Engineer: The target is a Cupin 2 conserved barrel domain-containing protein from a Paracoccaceae bacterium. Its site consists mostly of strands rich in nonpolar side chains, bordered by loops.

Target sequence: MGLFLLCPDVHYPLHQHNALEIYYASSGTLQLQHGRKKMPFMIKSGGYSITPSNQVHSLTTSNEPCLLCYMWVSGTGTLLGPNWWWEEHKDGSWKRICWERQEDSSWAITGSEKLTKKIIDGSGDS

Starting minibinder, 91 residues: QLKLRVFFIGNDGNEFEVELDEDEFKIIEKVIEFPKSSKELLQKMIEIVEKASKEKKYDKRELKIALKILKYYESGKKKLKVLRRNDRAFI

Predicted structure:
């Protein structure tokens, strides 16, 4: 667990990971969206959000900075695994991009796949 | 002196850790209100997990692990620290 200081006017795109995520907003506001078709919701100072494991989610800050207390918890006892980033293409189709942490602590793309019904439902996007 | 390891998420989605010194805090403090103590944050996180544990929509195993970690910090057996640049606890 630790602190996140998010700059104003930041958009963290739709992504998912195999860890429960808890945000407590110590200061500022944060808009979250739990899926492409879900209504965005906002947490304000003193508010919190809980993002289930593998729930696709995005973050957007206002014109002010946001200070979060965060916690990541894996039921498997490890936070190792792919970090999936969802990407919309010009033709309106969607893919998710697999990012994996390398031995040198950098991130690399290791694959991509089209969003199937199984993926959409398993990511809490529906 | 309080130092925070802060994750900045850029517009490109890259994560990076930044350590803030006292002067950087003074600039940001004018716009953002920092918590008075780690005990306040820890108590809020415990309240969140306990409330979530009464709901049916979360994995109870993950919430039990979260609460166990938070109770360990609350007992004073482990102090809440600002994460340092060379710490690889983040994925």
């Amino acid at each position: 667990m630790g602190l996140f200081l998010l700059c104003p006017d930041v958009h963290y795109p739709l992504h998912q990971h195999n860890a429960l995520e808890i945000y407590y907003a110590s200061s500022g506001t944060l808009q979250l969206q739990h899926g492409r078709k879900k209504m965005p919701f906002m947490i304000k100072s003193g508010g919190y959000s809980i993002t289930p494991s593998n729930q696709v989610h995005s973050l957007t800050t206002s014109n002010e900075p946001c200070l979060l207390c965060y916690m990541w918890v894996s039921g498997t006892g490890t936070l190792l695994g792919p970090n999936w980033w969802w990407e919309e293409h010009k033709d309106g189709s969607w893919k998710r991009i697999c990012w994996e942490r390398q031995e040198d602590s950098s991130w690399a793309i290791t694959g991509s796949e089209k969003l199937t019904k199984k993926i959409i439902d398993g990511s809490g996007d529906s | 002196q309080l130092k925070l390891r802060v994750f900045f998420i850029g517009n490109d989605g890259n994560e990076f850790e930044v350590e803030l010194d006292e002067d950087e805090f003074k600039i940001i403090e004018k716009v953002i209100e920092f918590p008075k103590s780690s005990k306040e944050l820890l108590q809020k996180m415990i309240e969140i997990v306990e409330k979530a544990s009464k709901e049916k929509k979360y994995d109870k195993r993950e919430l039990k692990i979260a609460l166990k970690i938070l109770k360990y910090y609350e007992s004073g057996k482990k102090k809440l620290k600002v994460l340092r640049r060379n710490d690889r606890a983040f994925i």

Analyst: All structures and outcomes here are computed predictions, untested by experiment.

Engineer: The first candidate changes binder leucine 4 to phenylalanine, glycine 13 to leucine and leucine 41 to glycine. Only Leu41 steadily touches the target, at Tyr24 and Cys69. Before I order it, does it hurt predicted binding?

Analyst: Yes, badly. The binder has no reliable placement. Stripping away Leu41's nonpolar side chain is a plausible cause, though the swaps are not separated.

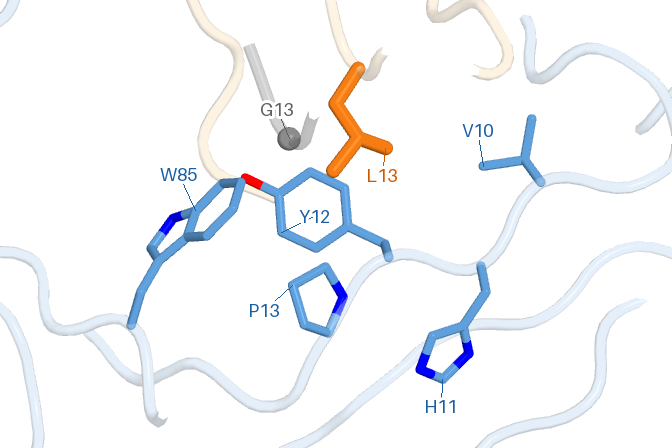
Binder glycine 13 to leucine, old residue gray and new orange, with target Val10, His11, Tyr12, Pro13 and Trp85 in blue. The close-ups each come from a single predicted structure, whose polar contacts are dashed; the text counts only contacts that most of the models share.

Engineer: Binder Arg61 hydrogen-bonds to target Gly75's backbone, and binder Ala66 rests against target Met71. Your verdict on arginine 61 to serine with alanine 66 to leucine: tighter, looser or the same?

Analyst: Predicted far looser, with no dependable pose. Serine may be too short for that bond, or leucine too bulky for alanine's space.

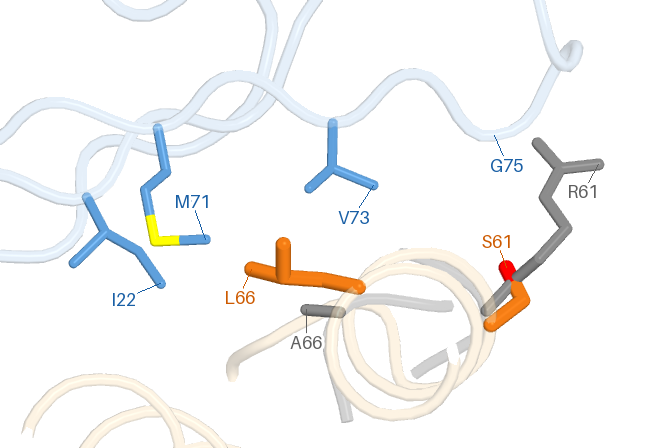
Binder alanine 66 to leucine and arginine 61 to serine, with target Ile22, Met71, Val73 and Gly75.

Engineer: Suppose we swap binder glutamate 15 to threonine, leucine 41 to glycine and lysine 79 to aspartate. Again, only Leu41 has steady target contacts. An upgrade?

Analyst: No, a large predicted downgrade, without a credible pose. Both candidates with Gly41 fare alike, suggesting that glycine costs packing or destabilizes the second helix.

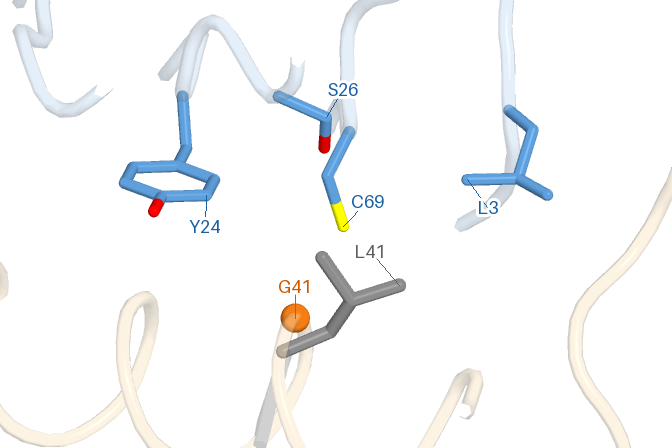
Binder leucine 41 to glycine, with target Leu3, Tyr24, Ser26 and Cys69.

Engineer: Binder Arg85 sits in a loop without lasting target contact. Does arginine 85 to glutamine make a weaker binder?

Analyst: Predicted stronger, in fact, so this becomes the best design so far. Gln85 lies against target Cys7 and Tyr12, with backbone-mediated hydrogen bonds to both, while binder Leu83 gains a backbone bond to target Leu5. The shorter, neutral amide probably helps this stretch settle.

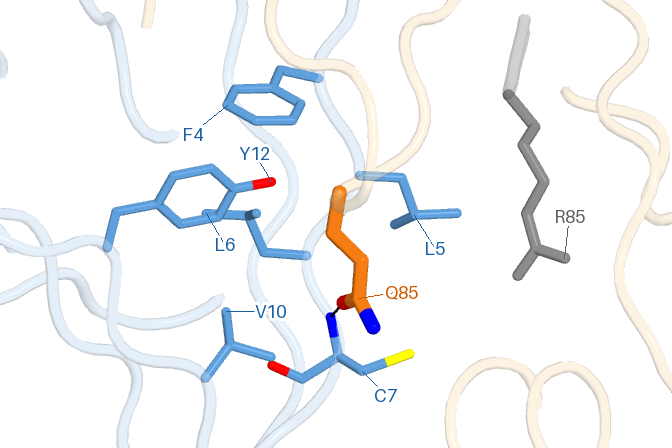
Binder arginine 85 to glutamine, the old binder overlaid on the new pose, with target Leu5, Cys7 and Tyr12.

Engineer: Binder Leu70, in the third helix, touches target Met1 and Met71. Does leucine 70 to valine hurt predicted binding?

Analyst: No, it's essentially neutral, and Leu70 stays. Valine reaches both methionines, so a smaller nonpolar group seems sufficient.

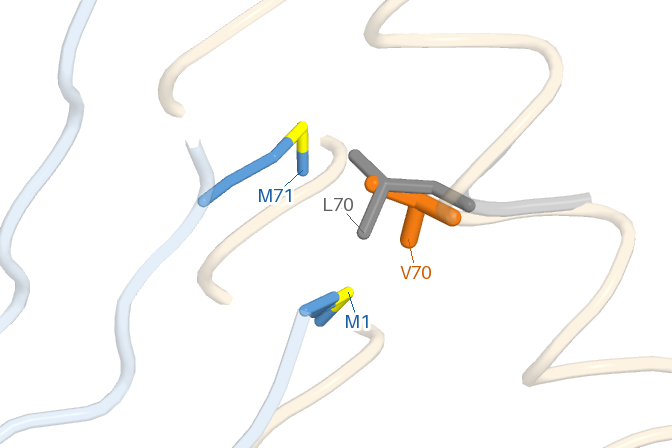
Binder leucine 70 to valine, with target Met1 and Met71.

Engineer: Take binder isoleucine 32 to valine, tyrosine 73 to leucine and lysine 81 to tyrosine. Ile32 touches target Ser27, Pro65, Cys66 and Leu67; Tyr73 hydrogen-bonds to target Met1; Lys81 pairs backbones with target Leu3. Tighter, looser or the same?

Analyst: Much looser in the prediction, and the binder shifts. Val32 meets target Leu5, Pro65 and Leu67, Leu73 loses contact, and Tyr81 only grazes target Met1. Lost strand pairing may matter, but no swap can be singled out.

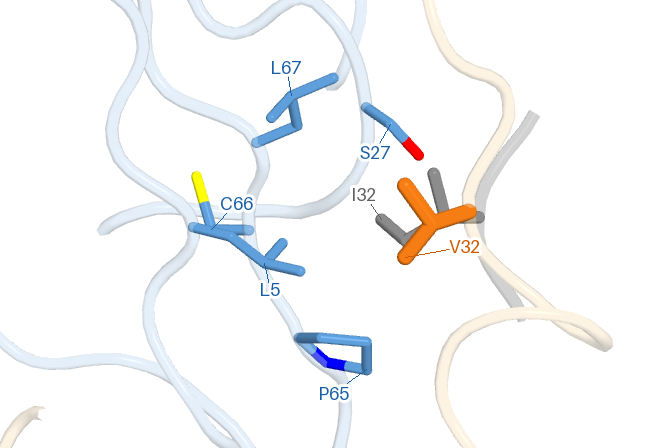
Binder isoleucine 32 to valine, with target Leu5, Ser27, Pro65, Cys66 and Leu67.

Engineer: Binder Lys44, in the second helix, lies against target Tyr24. Would lysine 44 to phenylalanine be an upgrade?

Analyst: No, a predicted downgrade. Phe44 still meets that tyrosine, while binder Ile91 loses target Phe4. The local contacts don't explain the decline.

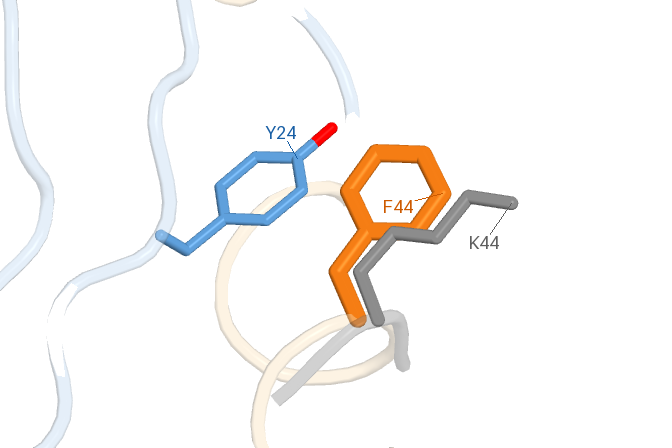
Binder lysine 44 to phenylalanine, with target Tyr24.

Engineer: The binder's terminal Ile91 nestles among target Phe4, Tyr12, His15 and Leu59, its backbone bonding to target histidines. Does isoleucine 91 to alanine weaken binding?

Analyst: It is predicted to be equivalent, and isn't kept. Alanine retains target Phe4 and Tyr12 and backbone bonds to His15 and His57, which may make the larger side chain dispensable.

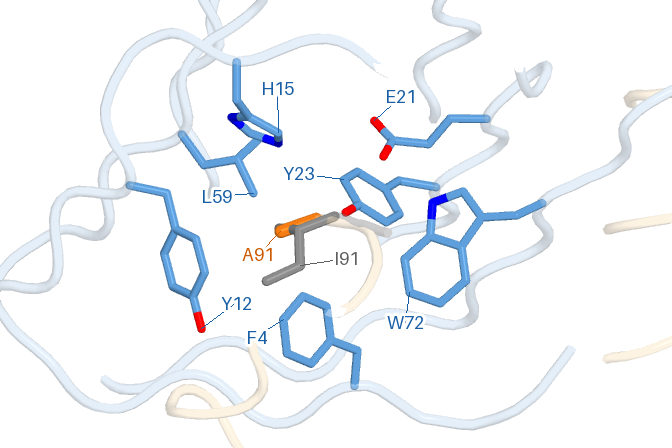
Binder isoleucine 91 to alanine, with target Phe4, Tyr12, His15 and Leu59.

Engineer: Consider binder isoleucine 27 to phenylalanine, leucine 63 to methionine and lysine 81 to phenylalanine. Ile27 touches target Pro8 and Pro65, Leu63 grazes target Leu20, and Lys81 pairs with target Leu3. Do these hurt?

Analyst: Yes, predicted binding suffers. Phe27 adds target Asn63 and Glu64, Met63 settles against target Leu20, and the backbone pairing survives. Losses elsewhere, including binder Ile48's contact with target Ile50, may outweigh the gains.

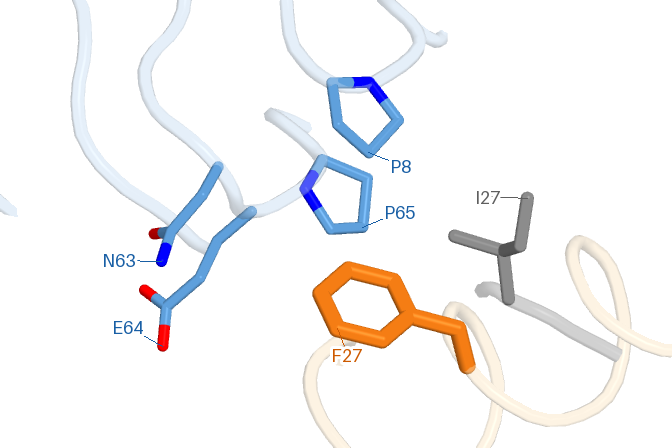
Binder isoleucine 27 to phenylalanine, with target Pro8, Asn63, Glu64 and Pro65.

Engineer: Binder Glu24 has no steady target partner, Leu42 touches target Met1, and Ile65 touches target Val73. Your verdict on glutamate 24 to lysine, leucine 42 to aspartate and isoleucine 65 to leucine?

Analyst: About the same predicted binding, so none is kept. Lys24 skims target Cys7, Asp42 skims target Met1, and Leu65 keeps target Val73, probably because it preserves size and nonpolar character.

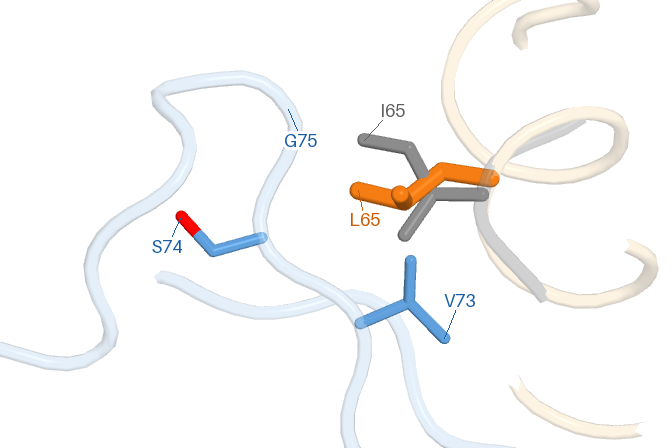
Binder isoleucine 65 to leucine, with target Val73, Ser74 and Gly75.

Engineer: Suppose we swap binder lysine 44 to valine and methionine 45 to leucine. Lys44 meets target Tyr24, and Met45 meets target Ile22 and Cys69. An upgrade?

Analyst: No, a steep predicted downgrade, leaving no trustworthy pose. Valine suits helices poorly, and branched leucine may not fit where flexible methionine does; either could be responsible.

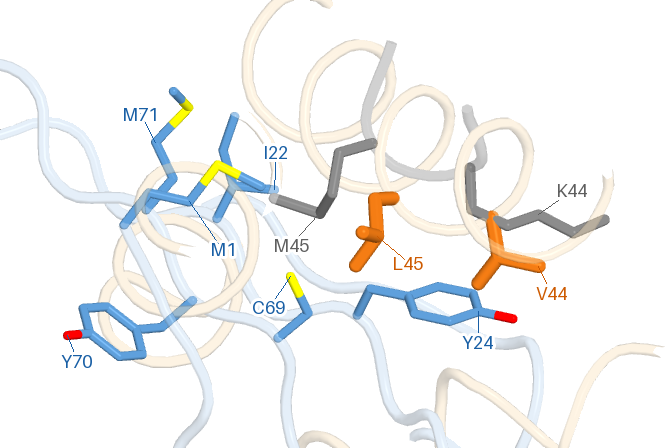
Binder methionine 45 to leucine and lysine 44 to valine, overlaid on the earlier pose, with target Ile22, Tyr24, Cys69 and Met71.

Engineer: Neither binder Phe7, in the first strand, nor Gly13, in a loop, steadily touches the target. Does phenylalanine 7 to asparagine with glycine 13 to leucine make a weaker binder?

Analyst: Stronger, the prediction says, and both join Gln85 in the best design so far. Neither makes steady contact, but binder Ile65 gains target Gly75 and binder Arg88 gains target Trp85. The benefit is presumably indirect.

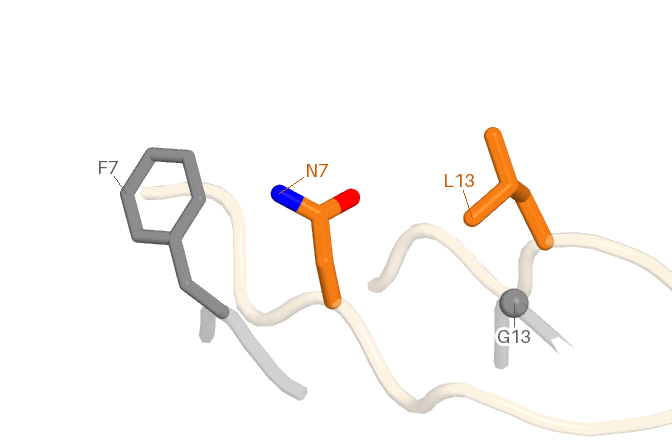
Binder glycine 13 to leucine and phenylalanine 7 to asparagine, with no target residue near enough to draw.

Engineer: Binder Gly10 is another loop residue without steady target contact. Before I order glycine 10 to aspartate, does it hurt?

Analyst: Yes, predicted binding suffers greatly. Asp10 brushes target Cys7 and Val10, and the pose moves: binder Asn7 pairs with target Leu3 and Leu5, while binder Val31 and Ile32 lose contacts. Glycine may allow a bend that aspartate disfavors.

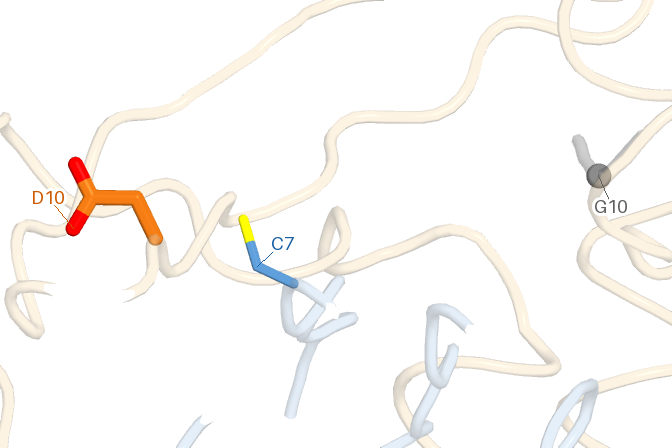
Binder glycine 10 to aspartate, the old binder overlaid on the new pose, with target Cys7.

Engineer: Binder Tyr73, in the third helix, leans on target Met1 and hydrogen-bonds to its backbone. Tyrosine 73 to isoleucine: tighter, looser or the same?

Analyst: Predicted far looser. Ile73 loses contact, the binder shifts, and its Lys81 and Leu83 stop pairing with the target strand. This echoes the Leu73 candidate, suggesting that tyrosine's reach and hydroxyl anchor the pose.

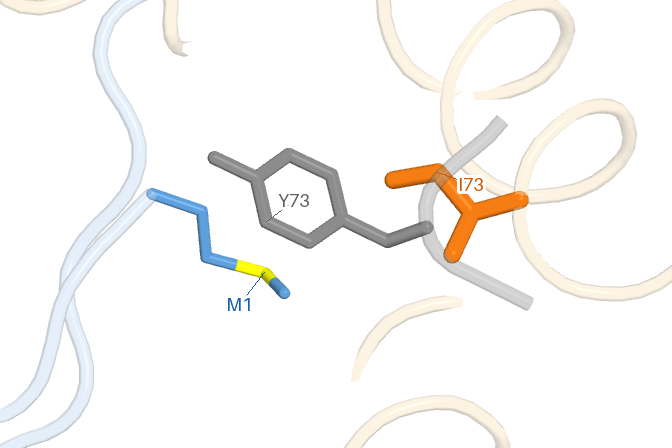
Binder tyrosine 73 to isoleucine, with target Met1.

Engineer: Suppose we swap binder isoleucine 28 to valine, arginine 88 to aspartate and phenylalanine 90 to leucine. Ile28 touches target Leu5, Arg88 target Trp85 and Trp99, and Phe90 target Trp72. An upgrade?

Analyst: Yes, a predicted upgrade, and all are carried forward. Val28 meets target Leu5 and Pro65, Asp88 grazes target Trp107, and Leu90's backbone bonds to target Trp72. Binder Phe16 also gains target Leu3. Smaller side chains may ease the fit, but the credit can't be divided.

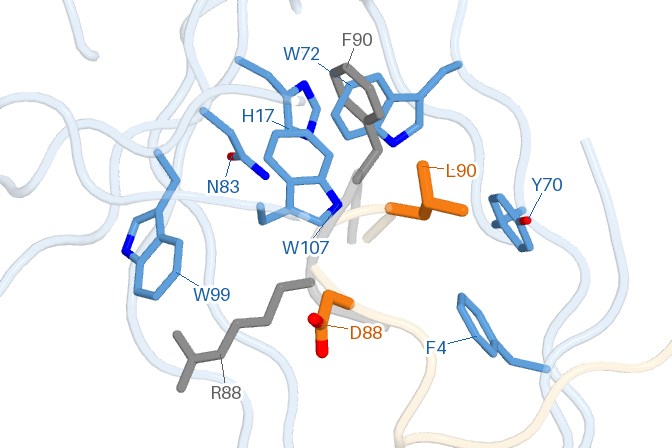
Binder phenylalanine 90 to leucine and arginine 88 to aspartate, with target Trp72, Trp99 and Trp107.

Engineer: Binder Val31 touches target Glu64 and Pro65, with Asp88 and Leu90 placed as just described. Do valine 31 to glutamate, aspartate 88 to lysine and leucine 90 to glutamate make a weaker binder?

Analyst: Yes, predicted weaker, although Lys88 gains aromatic packing, hydrogen bonds and a salt bridge to target Glu21. Glu31 sits near the like charge of target Glu64, and Glu90 loses the bond to target Trp72; those costs may dominate.

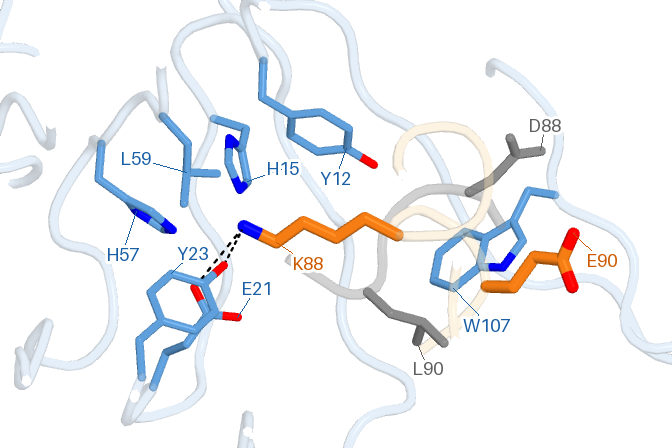
Binder aspartate 88 to lysine and leucine 90 to glutamate, with target Tyr12, His15, Glu21, Tyr23 and Trp107.

Engineer: Binder Glu33's backbone bonds to target Ser27, Arg61 bonds to target Gly75, and Asp88 grazes target Trp107. Do glutamate 33 to glycine, arginine 61 to glutamate and aspartate 88 to arginine hurt?

Analyst: Yes, predicted binding suffers severely. Arg88 meets target Trp99 and Trp107, but Gly33 only brushes target Ser26 and Glu61 loses contact. Glutamate cannot donate arginine's hydrogen bond, one possible cause.

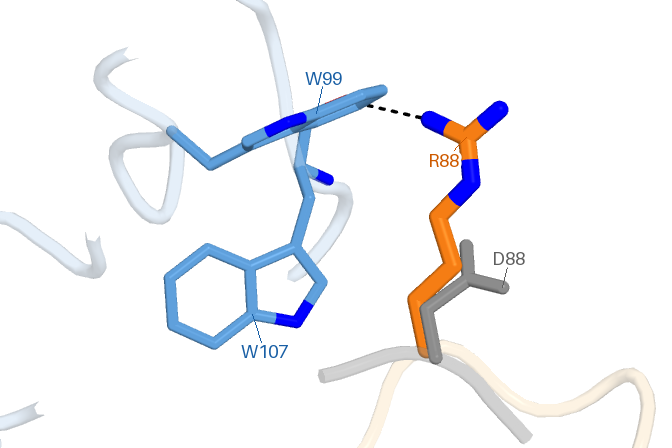
Binder aspartate 88 to arginine, with target Trp99 and Trp107.

Engineer: Which design is best overall?

Analyst: The one combining phenylalanine 7 to asparagine, glycine 13 to leucine, isoleucine 28 to valine, arginine 85 to glutamine, arginine 88 to aspartate and phenylalanine 90 to leucine. It is predicted to be far better than the start, with a confidently modelled interface.

Its sequence: QLKLRVNFIGNDLNEFEVELDEDEFKIVEKVIEFPKSSKELLQKMIEIVEKASKEKKYDKRELKIALKILKYYESGKKKLKVLRQNDDALI

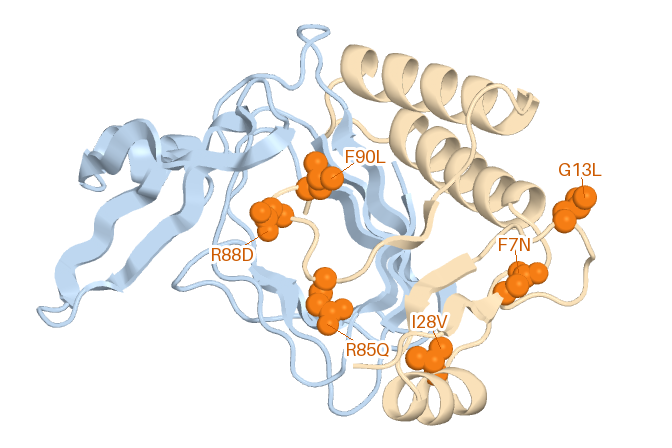
The final complex, target pale blue and binder pale orange, with side chains that differ from the start as orange spheres.

Engineer: What does this target want from a binder?

Analyst: The predictions favor a nonpolar face: binder Val28, Val31 and Ile32 around target Pro65, Leu41 and Met45 over target Tyr24 and Cys69, and the third helix against target Met71 and Val73. They also favor hydrogen bonding along the target's N-terminal stretch, through binder Tyr73, a neutral Gln85 and the backbones of Lys81 and Leu83. Binder positions 70 and 91 tolerate smaller nonpolar residues.

They argue against an aliphatic residue at binder position 73, aspartate at 10 and phenylalanine at 44. Less certainly, because those swaps come in groups, they discourage glycine at 41, replacing Arg61, and placing an acid beside target Glu64. Added contacts alone are a poor guide: the predictions favor designs that preserve the existing packing and strand pairing.